Engineer: The target is a cyclic nucleotide-binding domain-containing protein from an unclassified Ferrovum, possibly just one domain of it, and the binder is a nanobody.

Target sequence: MTNFNFLVPPFDTLNMEQRRWVSASVDIEYYPEGEVVLSAEDKPNYLLMIIKGHVKHEEGGEISYIYGPDECFDARGIIAGQINGYFKTAEELIVYRIPKLTINKLIASNNEFGSLLFADLSNKLRAREERTSQRELH

Starting nanobody: EVQLVESGGGLVQPGGSLRLSCAASGGTFSSMIMGWFRQAPGKEREFVAAIDPQTGSTAYADSVKGRFTISADNSKNTAYLQMNSLKPEDTAVYYCAKLQTLLDDDWGQGTLVTVSS

Folding the sequences together gives this model.
């Protein structure tokens, strides 16, 4: 059993075999404050789940979303194959890295997992569109 | 509540070695992602190394890669930081912490490492 947090969506939909796939494939990684972790030129082979820290996703000069502990990024890069903008650490960041091959296997074997992962992306896009001012939300 | 106690600091010459210990009590050690941080005089606290005791997966700051090794002994509820090829720049108070619940003001006393000729 790993210290990966399976109690948060979409990972709380995984059965024990699927959780073992995750546990067998994850590793941890560190990024210093102010580092661009992912940009439009990147082809991510990992979905990142935050253990500690926060990451800002910036698109077109605006913050689309701020990721914190137990949140994953970038589902867009894994599902759609493209990254818009860039992801920059707001502080020292420590993450689990989940290989793309593992994520693809989970999506193929667990429709609910795939649907929730995609819904997370859609909710973050909706939140950006609903903003009237960056300052009112920050 | 989990208690973490750092030990093993001391004075060493450049090129020397030390092993730091982080003993945990009051919780389940194997459920903790353990990290080492350091703060040199006049500088901000910085990340050094982390380990997931369940998988053995590790991460290191670039400044210590190849010189420091983090490890864990679940039977002793202890994480270790083996520091080799020490440099004067490694002089700092070293702190351990559980990464999942770490807050900015939730630090212990630390253990002082001084590297000087």
């Amino acid at each position: 059993m790993t210290n990966f947090n399976f109690l948060v969506p979409p990972f709380d939909t995984l059965n024990m075999e699927q959780r073992r796939w995750v546990s067998a494939s994850v590793d941890i990684e560190y990024y210093p404050e102010g580092e661009v972790v992912l940009s439009a030129e990147d082809k991510p082979n990992y979905l990142l789940m935050i253990i500690k820290g926060h990451v800002k996703h910036e698109e077109g000069g605006e913050i689309s979303y701020i990721y914190g502990p137990d949140e994953c990024f970038d589902a867009r890069g894994i599902i759609a194959g493209q990254i818009n903008g860039y992801f920059k650490t707001a502080e020292e960041l420590i993450v689990y890295r989940i290989p793309k091959l593992t994520i693809n296997k989970l999506i193929a074997s667990n429709n609910e997992f795939g649907s929730l992962l995609f819904a997370d992306l859609s909710n973050k896009l909706r939140a950006r569109e609903e903003r009237t001012s960056q300052r009112e939300l920050h | 509540e989990v208690q973490l106690v750092e030990s093993g600091g001391g004075l060493v010459q450049p090129g020397g070695s030390l092993r730091l210990s982080c003993a945990a009590s009051g919780g389940t050690f194997s459920s903790m992602i353990m990290g080492w941080f350091r703060q040199a005089p006049g500088k901000e606290r910085e990340f050094v190394a982390a380990i997931d005791p369940q998988t053995g997966s590790t991460a290191y700051a670039d400044s210590v890669k190849g010189r420091f090794t983090i490890s864990a002994d679940n039977s002793k509820n202890t994480a270790y930081l083996q520091m080799n090829s020490l440099k004067p720049e490694d002089t700092a108070v070293y702190y351990c912490a559980k990464l999942q619940t770490l807050l900015d003001d939730d630090w212990g006393q630390g253990t002082l490492v001084t590297v000087s000729s």

Where do they meet?

Analyst: All structures and binding effects here are inferred by computation, not observed. Numbering runs sequentially along each chain, without an antibody scheme. The target's site includes strand residues D27 to Y30, I50 to K52, D70, I94 and Y96, plus loop residues M1 to N5, P69 and E92. The nanobody uses all three CDRs, while its framework F47 lies against target Y30 and I94.

Engineer: The first step on the nanobody is S30→Q/A59→N. What happens?

Analyst: It comes out far behind the starting design in the prediction. The backbone of binder S30 originally hydrogen-bonds to target N3, and binder A59 rests against target I28 and E29. The variant has no reliable pose, so its contacts cannot explain the loss.

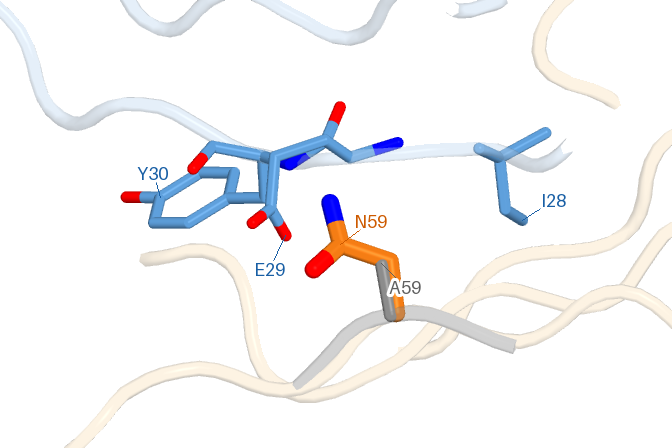
Binder A59→N overlaid on the earlier pose, with the old side chain gray, the new one orange, and target I28, E29 and Y30 blue. These views use one predicted model apiece and draw its polar contacts as dashes; only those that persist from model to model count as bonds in the text.

Engineer: What about L99→H/L102→F, in CDR3?

Analyst: Predicted affinity is much lower, so the starting design stays. Binder L99 touches target I94, and binder L102 touches target K52. The rings may fit poorly where the leucines sit, but the variant cannot be placed with confidence.

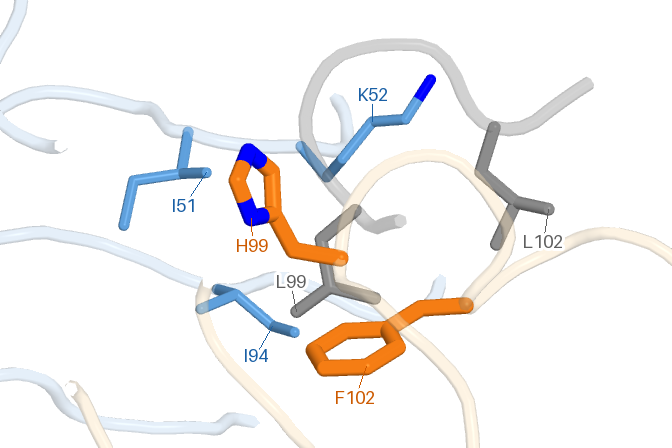
Binder L99→H/L102→F with target I51, K52 and I94.

Engineer: And I33→N/A50→V?

Analyst: This comes out ahead in the prediction and becomes the current lead. Binder 33 trades packing against target N3, I51 and Y96 for a hydrogen bond to Y96. Binder V50 grazes target I94 as well as the I28 that alanine reaches. Elsewhere, binder D105 gains a salt bridge to target K52, and binder D52 and T55 gain contacts with the target's N-terminus, while binder S57, L99 and L102 lose some packing. Neither replacement can take sole credit.

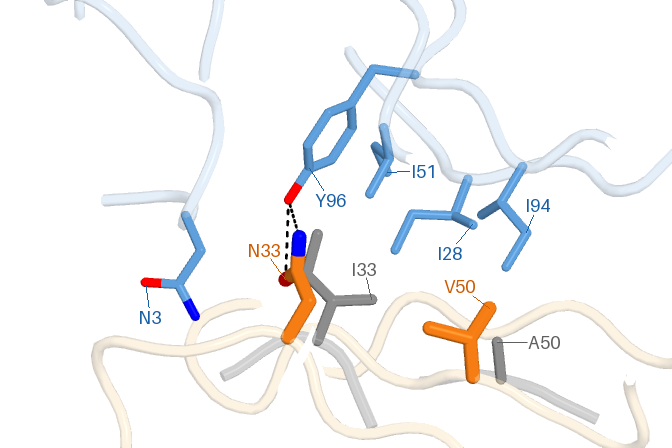
Binder I33→N/A50→V with target N3, I28, I51, I94 and Y96.

Engineer: On that lead, how does S31→D/I51→E fare?

Analyst: It is predicted to be damaging. Before and after, binder 31 only brushes target N3, and binder 51 target I28. The added negative charge may be costly, but the contacts show no cause.

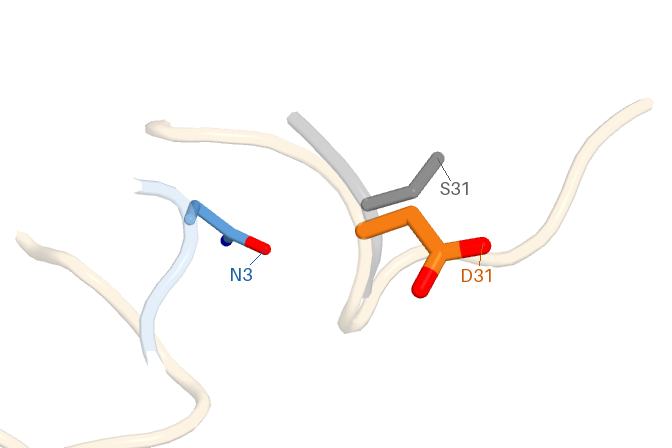
Binder S31→D with target N3.

Engineer: What does S30→H/L99→D do?

Analyst: It falls far behind in the prediction, with no dependable pose. In the current lead, binder S30 bonds to target N3, and binder L99 lightly touches target I51, K52 and I94. A carboxylate beside two isoleucines could be unfavorable despite the lysine, though the histidine may also contribute.

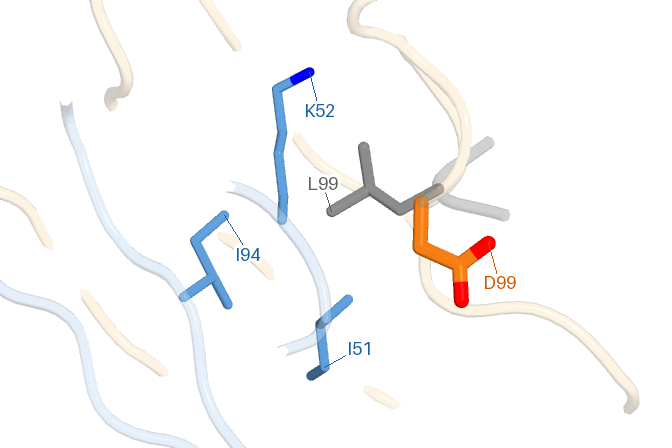
Binder L99→D overlaid on the earlier pose, with target I51, K52 and I94.

Engineer: And D52→N/P53→Y, in CDR2?

Analyst: Predicted affinity is far lower. Binder D52 hydrogen-bonds to target T2, N3 and Y96, whereas binder P53 hardly reaches N3. The new contacts are uncertain. Asparagine swaps an accepting oxygen for a donor group, which might upset that network, and tyrosine might crowd it.

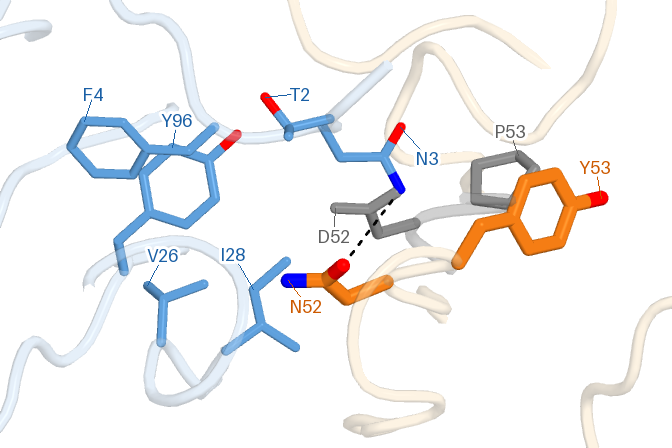
Binder D52→N/P53→Y with target T2, N3, F4, V26, I28 and Y96.

Engineer: How about S30→N/N33→D?

Analyst: The pair is predicted to be severely damaging. No trustworthy pose shows whether binder 30 keeps its bond to target N3, or binder 33 its bond to target Y96. Burying a charge at 33 is one possible cost.

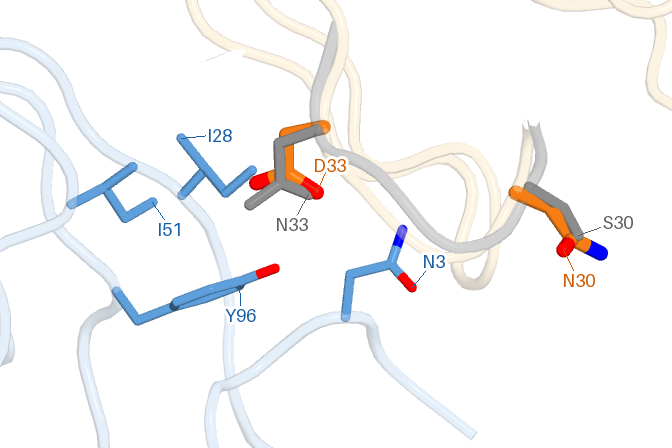
Binder S30→N/N33→D overlaid on the earlier pose, with target N3, I28, I51 and Y96.

Engineer: What comes of N33→V/Q54→G?

Analyst: It is predicted to be tolerated, finishing about level, so the current lead stays. Binder V33 packs against target Y96 instead of hydrogen-bonding, and binder V50 settles against target I94. Glycine gives up most of binder Q54's contact with target M1, T2 and N3. The hydrogen bond at 33 therefore seems dispensable.

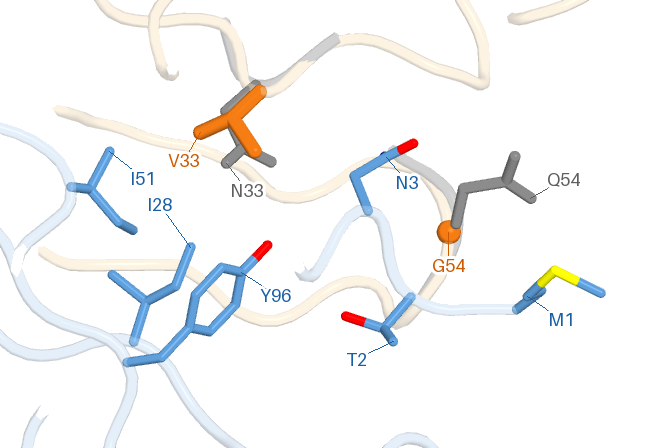
Binder N33→V/Q54→G with target M1, T2, N3, I28, I51 and Y96.

Engineer: And I51→L/T101→I?

Analyst: That comes out far behind in the prediction. Binder 51 still just grazes target I28. Binder T101, however, hydrogen-bonds to target N5 and D70 and lies against target I51 and D70, while isoleucine holds no lasting contact. Binder D105's salt bridge also disappears. Losing the hydroxyl is a plausible cause, though it is not isolated.

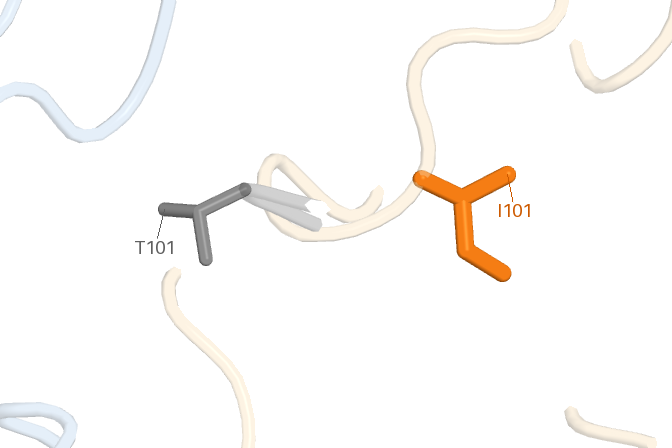
Binder T101→I, with the old binder overlaid on the new pose and no target residue near enough to draw.

Engineer: What about D52→F/D105→H?

Analyst: Predicted affinity drops sharply, and the pose is unresolved. The step removes both the binder carboxylate that bonds to target T2, N3 and Y96 and the one paired with target K52. Either loss could matter.

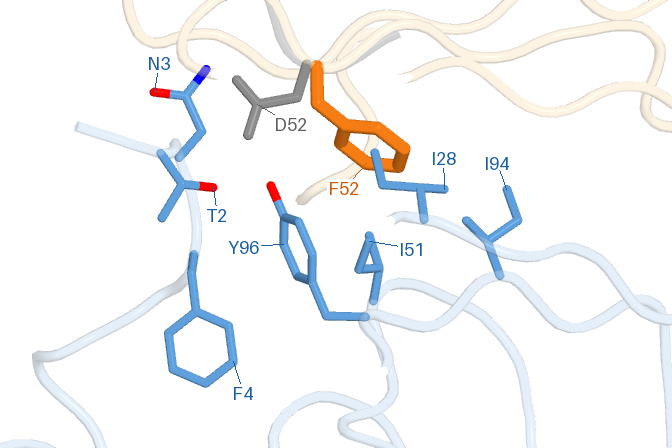
Binder D52→F overlaid on the earlier pose, with target residues including T2, N3 and Y96.

Engineer: How does Q54→G/T101→S compare?

Analyst: It is about even in the prediction and is not carried forward. Binder G54 again loosens contact with the target's N-terminus. Binder S101 loses the bond to target N5 but keeps one to target D70, and sits against P69 and D70. Compared with isoleucine, this suggests the hydroxyl matters more than the methyl.

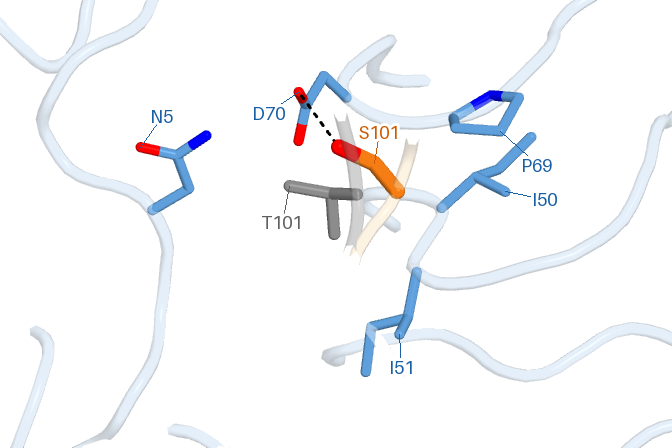
Binder T101→S with target N5, I50, I51, P69 and D70.

Engineer: And L99→I/D105→N?

Analyst: Predicted affinity is lower. Binder I99 packs more closely than leucine against target I51, K52 and I94, but neutral binder N105 loses the salt bridge to K52. The extra packing may not make up for the missing charge pair.

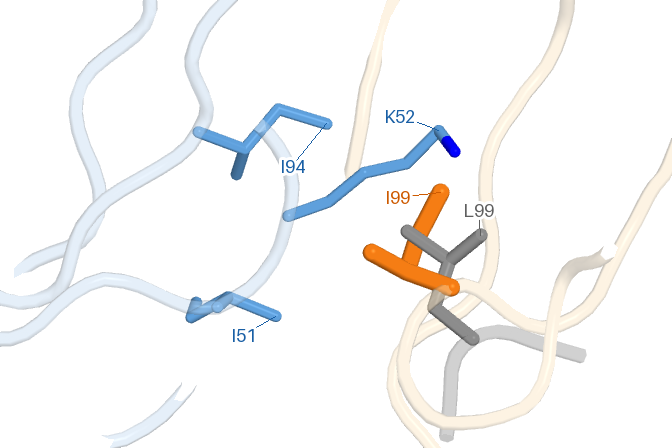
Binder L99→I with target I51, K52 and I94.

Engineer: What happens with S30→T/T58→M?

Analyst: Predicted affinity is essentially unchanged, and the current lead stays. Binder T30 keeps the backbone bond to target N3, and binder 58 remains at the fringe of target I28.

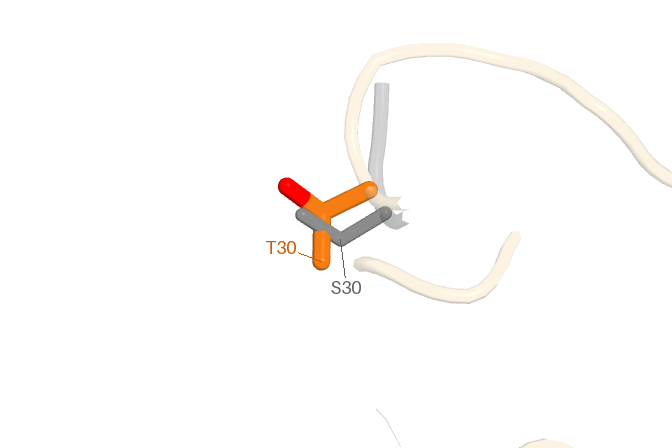
Binder S30→T, with no target residue near enough to draw.

Engineer: And N33→I/A59→L?

Analyst: This is predicted to be strongly damaging, leaving no reliable pose. Isoleucine cannot make binder N33's bond to target Y96, although the starting design docks with it. Leucine enlarges binder A59, which sits against target I28 and E29. Both larger residues tried at 59 accompany large losses, suggesting limited room, though neither comes alone.

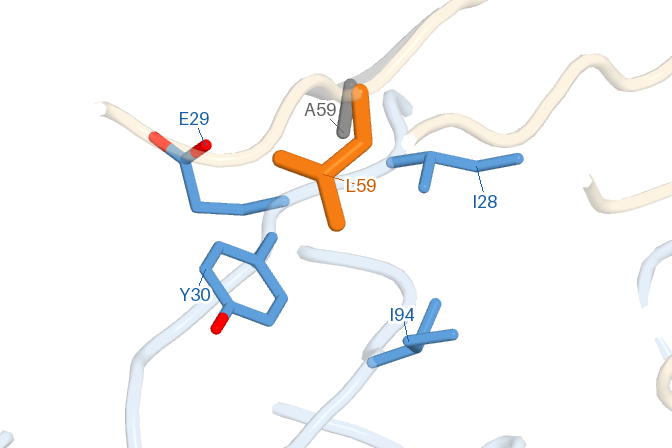
Binder A59→L overlaid on the earlier pose, with target I28, E29, Y30 and I94.

Engineer: How about M32→Y/T55→S?

Analyst: Predicted affinity is higher, making this the current lead. Binder 32 keeps its backbone bond to target N3, and binder 55 still rests against target T2. These unchanged contacts do not explain the gain.

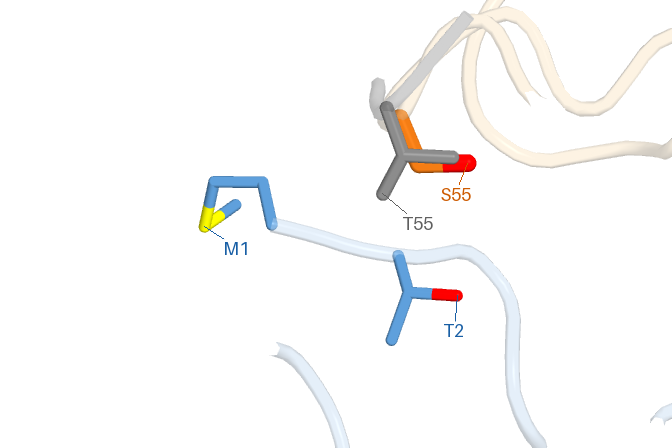
Binder T55→S with target M1 and T2.

Engineer: What does N33→V/P53→A do from there?

Analyst: It is predicted to be advantageous and becomes the current lead. Binder V33 gives up the bond to target Y96 for light contact with target N3, I28 and Y96, while binder 53 still skims N3. Binder S31 gains a backbone bond to N3, and binder V50 packs against I28. Since valine earlier features in a neutral step, removing proline may help the loops settle, but the backgrounds differ.

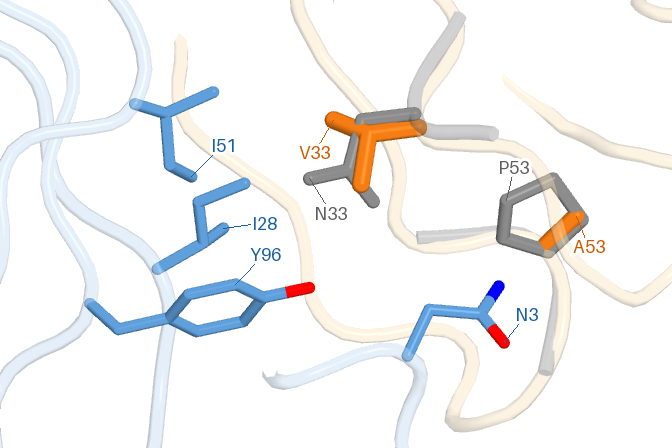
Binder N33→V/P53→A with target N3, I28, I51 and Y96.

Engineer: And S30→G/D105→N?

Analyst: It lands far behind in the prediction. Binder G30 keeps the backbone bond to target N3, but binder N105 again loses target K52. Binder S31's bond and packing by binder S57 and L99 also go, although binder Q100 gains a bond to N3's backbone. The lost charge probably contributes, and glycine's flexibility may too.

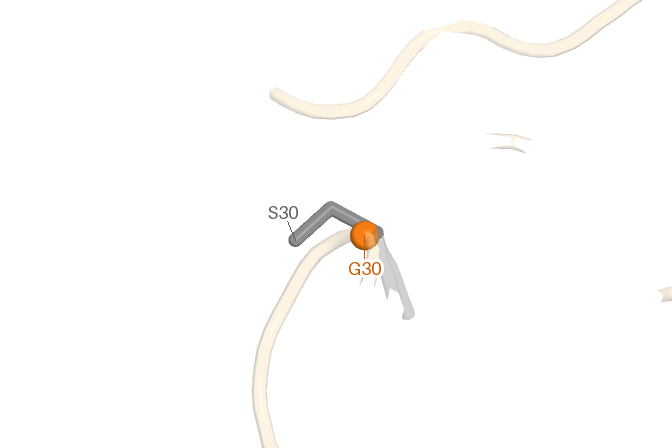
Binder S30→G, with no target residue near enough to draw.

Engineer: What about Y32→M/Q54→G?

Analyst: It is roughly tied in the prediction, so the current lead holds. Binder 32 keeps its backbone bond to target N3. Binder Q54's packing against target M1 and T2 gives way to backbone bonds from binder G54 and S55 to M1. Possibly offsetting this, binder S31's bond and L99's packing against target K52 vanish, and binder E44 nears the like-charged target E33.

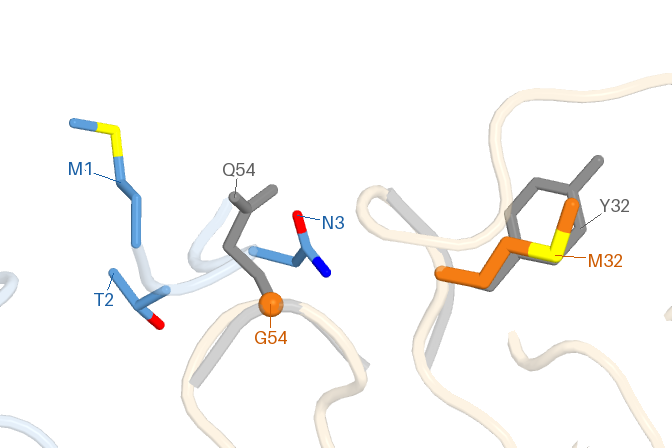
Binder Y32→M/Q54→G with target M1, T2 and N3.

Engineer: Which design is best overall?

Analyst: The one carrying M32→Y/I33→V/A50→V/P53→A/T55→S. It comes out far ahead of the start in the prediction, with a confidently modelled interface.

Final nanobody: EVQLVESGGGLVQPGGSLRLSCAASGGTFSSYVMGWFRQAPGKEREFVAVIDAQSGSTAYADSVKGRFTISADNSKNTAYLQMNSLKPEDTAVYYCAKLQTLLDDDWGQGTLVTVSS

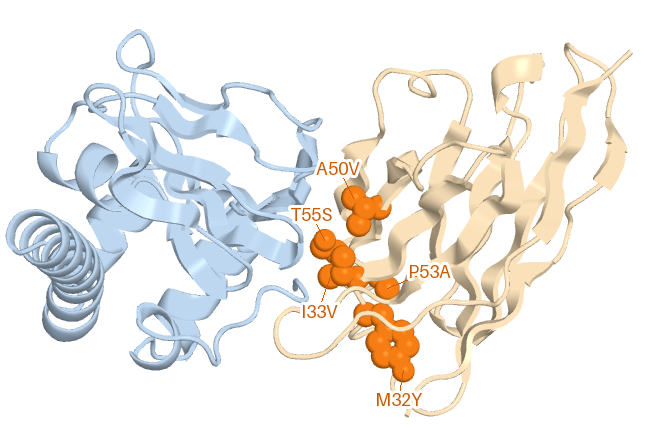
The final complex, with the target pale blue, the binder pale orange, and side chains that differ from the start as orange spheres.

Engineer: So what does this target want from a binder?

Analyst: The predictions favor polar anchors: aspartate at binder 52 for target T2, N3 and Y96, threonine or serine at binder 101 for target D70, and aspartate at binder 105 for target K52. The backbone of binder 30 to 32 also holds target N3, with serine or threonine favored at 30.

Around those anchors, they favor compact nonpolar binder residues against the target's strands: valine at 33 and 50, alanine at 59 and leucine at 99. Framework F37 and F47 add packing but are never varied. Binder Y32, A53 and S55 accompany gains, and 54 tolerates glycine.

They disfavor stripping the anchors of their charge or hydroxyl, enlarging binder 59, and placing aspartate at binder 33 or 99. Because every step pairs two replacements, each preference at a single position remains an inference.